The surface this antibody Fv covers on the archaeal co-chaperone DjlA N-terminal domain-containing protein is mostly helical, with a hydrophobic patch beside a stretch of charged and polar residues that extends into loops. The structures and binding effects described here are all predictions, not measurements.

The target sequence: MGEIHITNLSSVSMNEGTLDTVGVFRGATTLALQDGHLDDQEMRILARLSHALRLEDGTPVRVYEDIMATRDSDPGRVITRSEAMLAYGQVLEAYCTISEPSQEAALLLSYMRAVFDINETEHREFVRSVDRHLEQVVHRNVAAQLRTTIDDAIELVTNPLQNLRIKK

The starting Fv, numbered sequentially along each chain: VH: QITLKESGPTLVKPTQTLTLTCTFSGFSLSTSDAAISWIRQPPGKALEWLASIHSFGIAPNNPSLKSRLTVTKDTSKNQVVLTMTNMDPVDTATYYCARKGYDDEDDDYSMIWGQGTLVTVSS VL: DIQMTQSPSSLSTSVGDRVTITCRASQDISNYLAWYQQKPGKAPKLLIYAASNLQSGVASRFSGSGSGTDFTFTISSLQPEDVATYFCQQYKTVSLTFGQGTKLEIK

What heavy-chain F56Y with light-chain Y91R does in the first trial is reduce predicted binding. Heavy-chain Phe56, in CDR-H2, nestles among target Phe25, Met43, Leu46, Ala47, Ser50 and Pro60, while light-chain Tyr91 only grazes target Asp40. The variant cannot be placed reliably. Burying a hydroxyl in that greasy patch could be costly, but the arginine may also contribute.

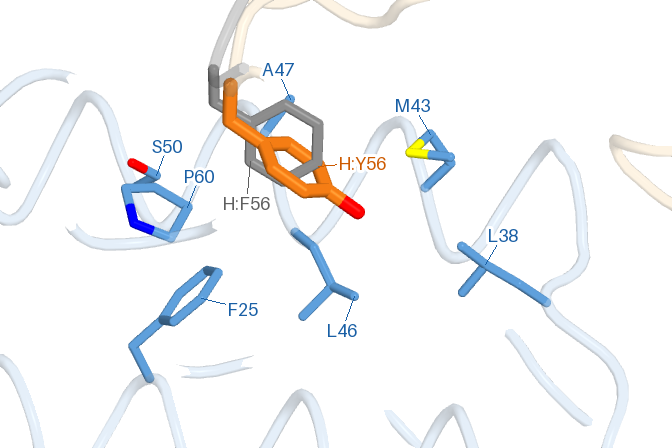
Heavy-chain F56Y, with the old side chain gray, the new one orange, and target residues including Phe25, Met43 and Leu46 blue. Dashes in these pictures mark polar contacts in a single prediction; only those that persist from model to model count as bonds in the text.

With heavy-chain D107S, the modelled hold on the target loosens. This CDR-H3 aspartate forms a salt bridge with target Arg44 and hydrogen bonds to both the backbone and side chain of target Ser99. There is no dependable structure for the variant, but a shorter, neutral serine cannot make the salt bridge, which likely explains the loss.

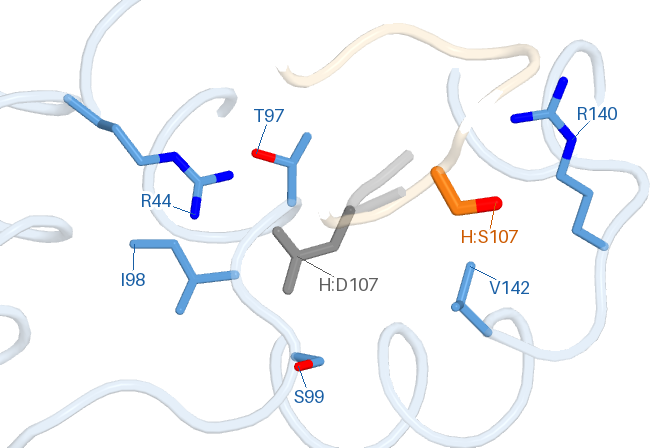
Heavy-chain D107S, laid onto the earlier design's pose, near target Arg44, Ile98 and Ser99.

Introduce heavy-chain D107S/D108S and you get a decline in predicted binding. Heavy-chain Asp108 has no lasting contact with the target, and replacing it does not make up for losing its neighbour's carboxylate. Where the two serines sit is uncertain.

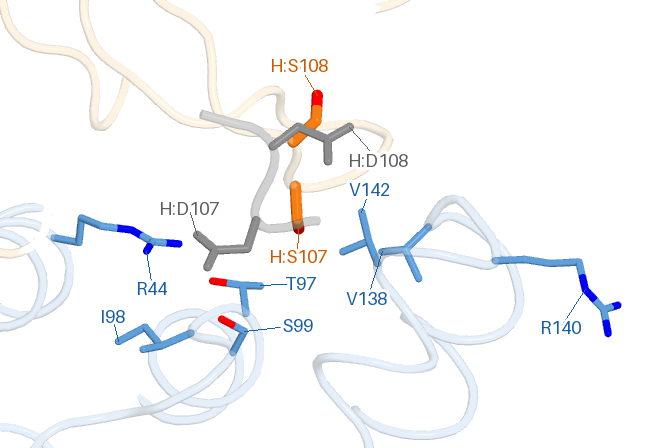
Heavy-chain D107S/D108S with target Arg44, Ser99 and Arg140.

Computed against the best design so far, heavy-chain E105Y with light-chain V94R comes out negative for binding. The glutamate rests against target Val137, and the valine, in CDR-L3, brushes target Leu38, Asp39, Asp40 and Met43. Both replacements are bulkier and might crowd the interface, but without a trustworthy pose the cause stays open.

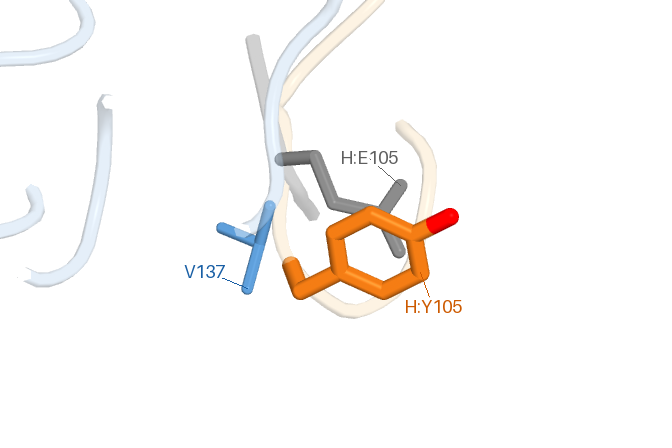
Heavy-chain E105Y beside target Val137.

In the model, heavy-chain D108L with light-chain K92E renders the binder less sticky. Light-chain Lys92 makes a salt bridge to target Asp39 and a backbone-to-backbone hydrogen bond with target Asp40. The new geometry is unresolved, but a glutamate facing those acids would plausibly be repelled. The leucine, at a position without steady contact, could also disturb CDR-H3.

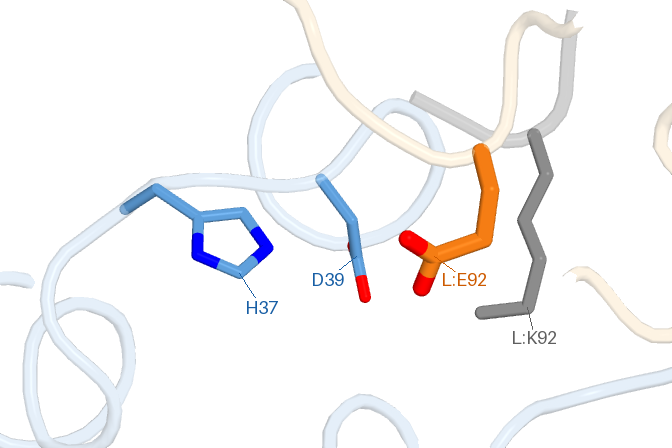
Light-chain K92E with target His37 and Asp39.

What heavy-chain E105D with light-chain Y32R does is boost predicted binding, and both changes are carried forward. In CDR-L1, the tyrosine's packing and hydrogen bond with target Gln41 give way to an arginine hydrogen bond to the backbone of target Ser99. The shortened heavy-chain acid leaves target Val137 and lies near target Glu93. That puts like charges together, as does the arginine's approach to target Arg44, so the contacts explain the gain only partly.

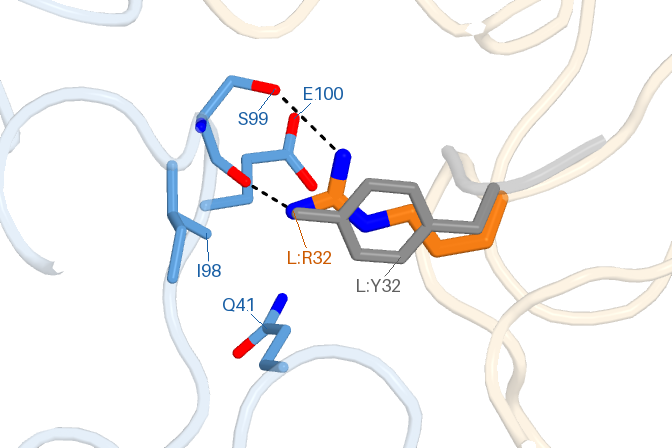
Light-chain Y32R with target Gln41, Ile98, Ser99 and Glu100.

With heavy-chain G57A and light-chain R32I, the computed grip weakens. Isoleucine cannot keep the arginine's hydrogen bond to target Ser99 and merely skims target Gln41. The alanine, like the glycine, lightly touches target Val61, and also grazes target Asp57. Either the lost bond or a less flexible CDR-H2 could be responsible.

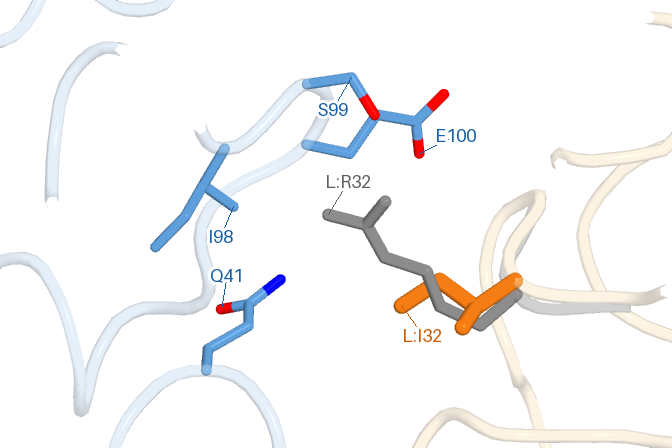
Light-chain R32I with target Gln41, Ile98, Ser99 and Glu100.

Introduce heavy-chain A59P/D107N and you get a steep decline in predicted binding. Asparagine keeps roughly the aspartate's shape but lacks the charge that pairs with target Arg44. Heavy-chain Ala59 makes no persistent contact, though proline could distort its loop. The variant has no reliable placement, and the two effects cannot be separated.

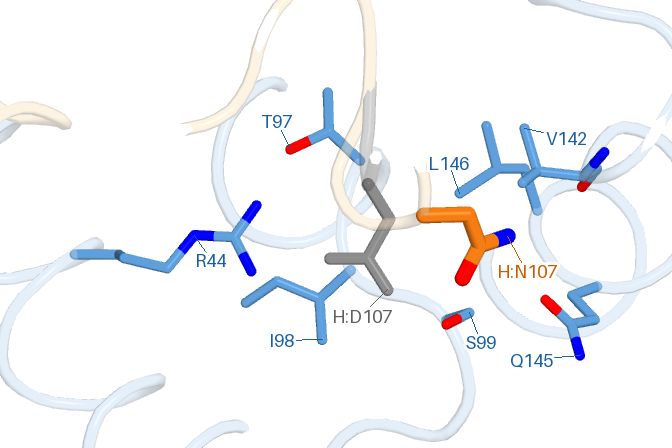
Heavy-chain D107N, laid onto the earlier design's pose, near target Arg44, Ile98 and Ser99.

Set against the best design so far, heavy-chain F56Y/Y102F computes as strongly negative for binding. One change again adds a hydroxyl to the ring in the hydrophobic patch. The other removes the hydroxyl from heavy-chain Tyr102, which hydrogen bonds to target Asp40 and lies against target Arg44. Both are plausible liabilities, though no convincing pose emerges.

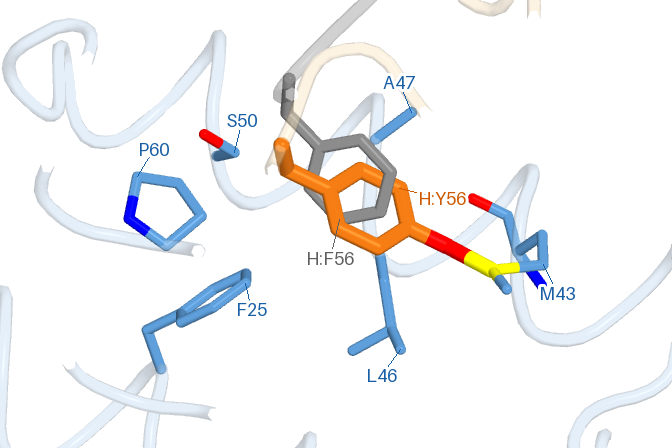
Heavy-chain F56Y among target Phe25, Met43, Leu46, Ala47, Ser50 and Pro60.

Heavy-chain D106N with light-chain T93S makes the modelled binder stickier, and both changes are kept. The aspartate leans on target Val142, whereas the asparagine makes glancing contact with target Arg44, Thr97, Val138 and Val142. The serine, like the threonine, brushes target Asp39 and Asp40, and adds target Leu38. Trimming charge from a very acidic CDR-H3 may help, but these faint contacts offer no clear explanation.

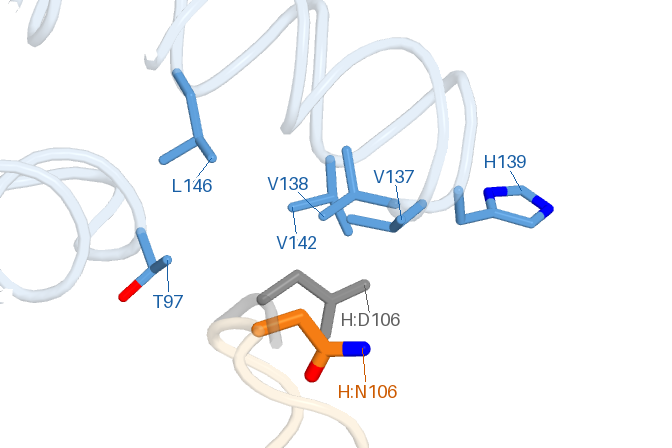
Heavy-chain D106N with target Thr97, Val138 and Val142.

What light-chain V94K does, basically, is cut predicted binding sharply. In the best design so far, this valine sits snugly against target Leu38 and Met43. The lysine's position is uncertain, but as the only change it suggests that a long, charged side chain suits this nonpolar spot poorly, even with target acids nearby.

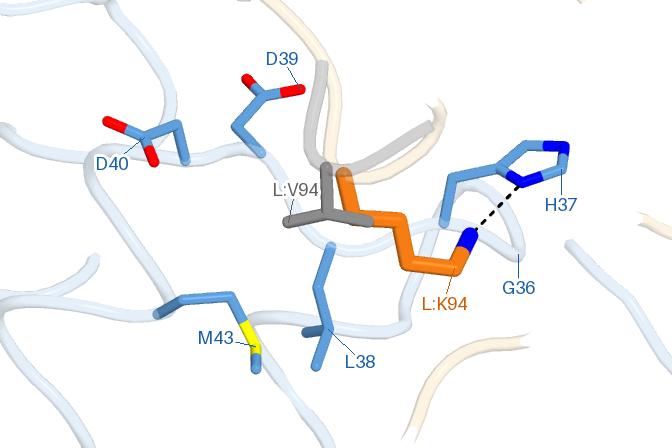
Light-chain V94K with target Leu38, Asp39, Asp40 and Met43.

With heavy-chain I58T/D107S, the expected hold loosens greatly. Heavy-chain Ile58 covers target Met43, Pro60 and Tyr64, and threonine offers them less hydrophobic surface. The serine, already unfavorable alone, again removes the charge facing target Arg44. With no settled pose and a different parent design, the threonine's share is unclear.

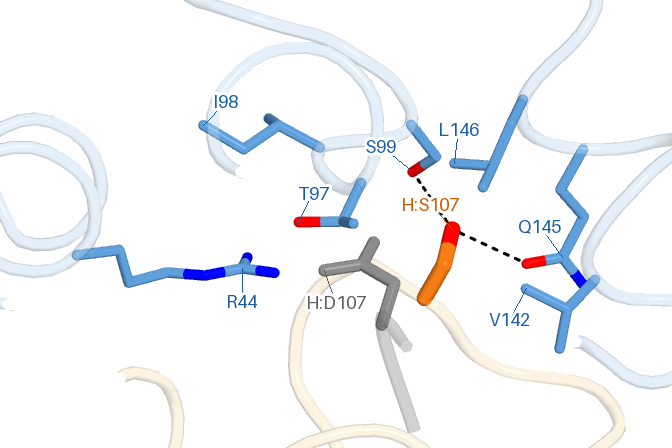
Heavy-chain D107S with target Arg44, Thr97, Ile98 and Ser99.

Introduce heavy-chain K100A and you get essentially no shift in predicted binding, so the lysine stays. Its salt bridge to target Asp40 disappears and the alanine makes no steady contact, while heavy-chain Asn106 gains a backbone hydrogen bond to target Arg44. Either that bond compensates or the bridge is worth little, as often happens when pairing charges must shed water.

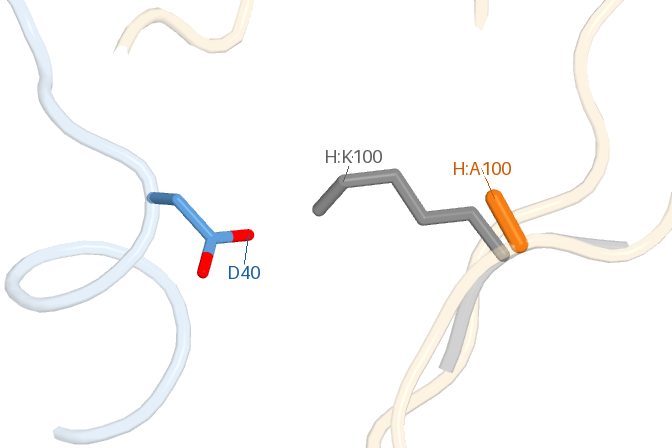
Heavy-chain K100A beside target Asp40.

Compared with the best design so far, light-chain S30T/Y91R is strongly negative for computed binding. Light-chain Ser30 hydrogen bonds to target Glu100, which threonine could in principle also do. Light-chain Tyr91 hardly reaches target Asp40 but may support the neighbouring loops. Both trials containing Y91R lose ground, yet neither isolates it or yields a credible pose.

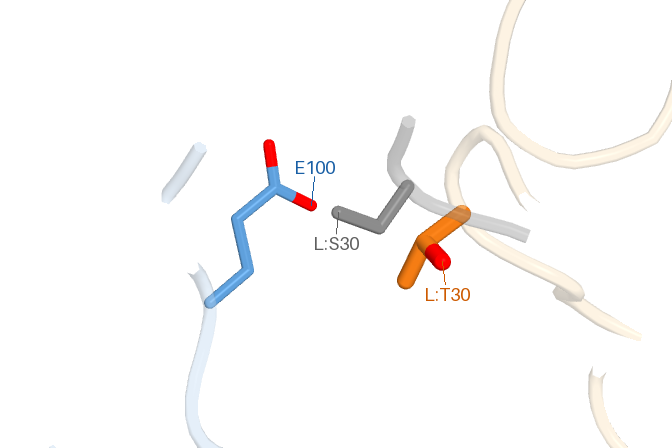
Light-chain S30T beside target Glu100.

In the prediction, heavy-chain G57L with light-chain S95R leaves the binder far less sticky. Leucine only grazes target Val61, as glycine does, and neither residue at light-chain position 95 engages the target steadily. Elsewhere, heavy-chain Lys73 gains a salt bridge to target Asp57, and light-chain Arg32 is no longer close to target Arg44. Both look helpful, so the contacts do not explain the loss.

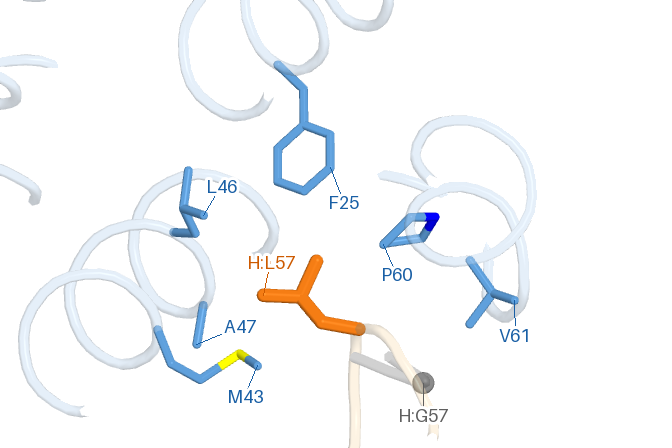
Heavy-chain G57L with target Met43, Pro60 and Val61.

What heavy-chain D107Y with light-chain V94G does is reduce predicted binding severely. The tyrosine lies against target Thr97 and Val138, abandoning the bonds to target Arg44 and Ser99, while glycine gives up the valine's packing against target Leu38 and Met43. Heavy-chain Ile58 and Tyr102 also lose packing with target Met43 and Asp40, respectively. A new hydrogen bond from light-chain Asn53 to target Gln145 apparently cannot offset all this.

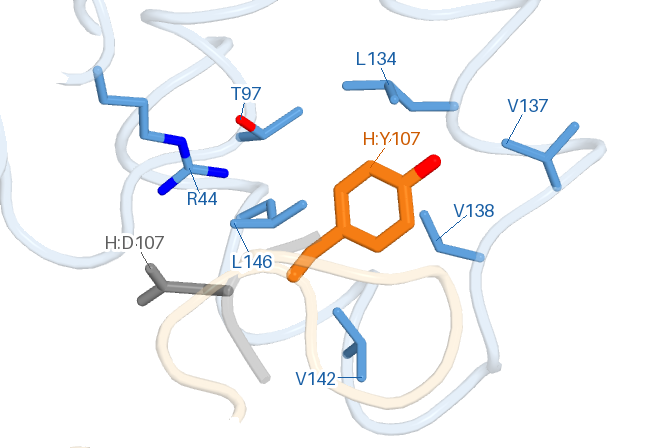
Heavy-chain D107Y with target Arg44, Thr97 and Val138.

With heavy-chain H54W, the modelled hold tightens greatly, and the change is kept. This CDR-H2 histidine rests on target Met43 alone, whereas tryptophan spans both Met43 and Arg44 of the target. The gain belongs to this single change, probably because the broad indole buries more surface against the methionine and the arginine's long side chain.

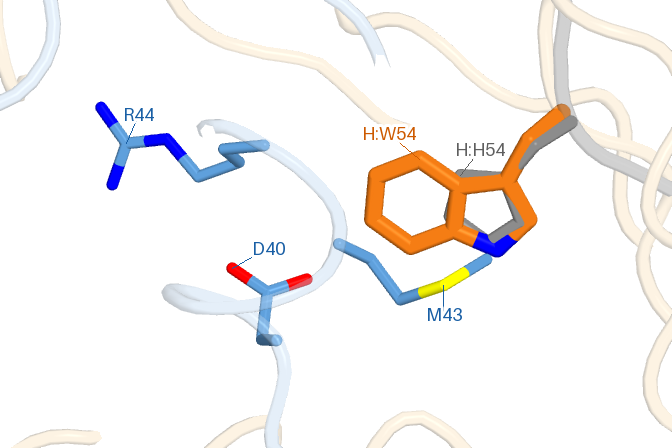
Heavy-chain H54W with target Asp40, Met43 and Arg44.

The best design overall carries heavy-chain H54W/E105D/D106N and light-chain Y32R/T93S. It is predicted to bind far better than the start, with a confidently modelled interface.

Its sequence: VH: QITLKESGPTLVKPTQTLTLTCTFSGFSLSTSDAAISWIRQPPGKALEWLASIWSFGIAPNNPSLKSRLTVTKDTSKNQVVLTMTNMDPVDTATYYCARKGYDDDNDDYSMIWGQGTLVTVSS VL: DIQMTQSPSSLSTSVGDRVTITCRASQDISNRLAWYQQKPGKAPKLLIYAASNLQSGVASRFSGSGSGTDFTFTISSLQPEDVATYFCQQYKSVSLTFGQGTKLEIK

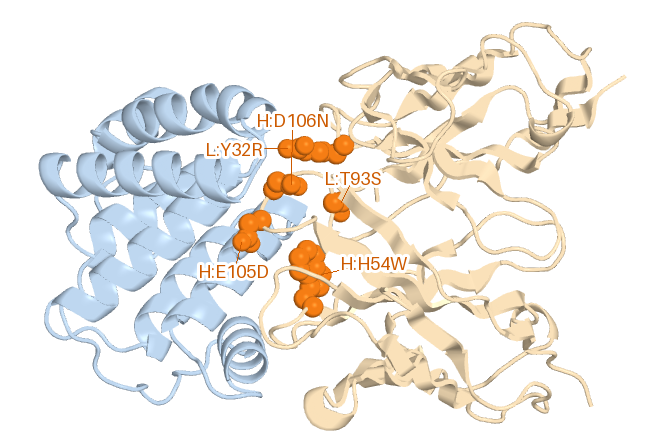
The final complex, with the target pale blue, the binder pale orange and side chains that differ from the start as orange spheres.

On the target's hydrophobic patch around Met43, the predictions favor nonpolar side chains: tryptophan at heavy-chain 54 and a compact valine at light-chain 94, each supported by a single change, and phenylalanine and isoleucine at heavy-chain 56 and 58, supported by their contacts and by paired changes.

On the polar side, they most clearly favor aspartate at heavy-chain 107, linking target Arg44 and Ser99. Heavy-chain Tyr102 and light-chain Lys92 suit target Asp40 and Asp39, whereas the salt bridge from heavy-chain Lys100 appears dispensable. Light-chain Arg32, which ends up bonded to the backbone of target Glu100, is favored together with heavy-chain Asp105, as is heavy-chain Asn106 together with light-chain Ser93.

The predictions argue against removing the charge at heavy-chain 107 or putting a long, basic residue at light-chain 94. More tentatively, they disfavor added polarity at heavy-chain 56 and 58, replacing heavy-chain Gly57, arginine at light-chain 91, and an acid at light-chain 92.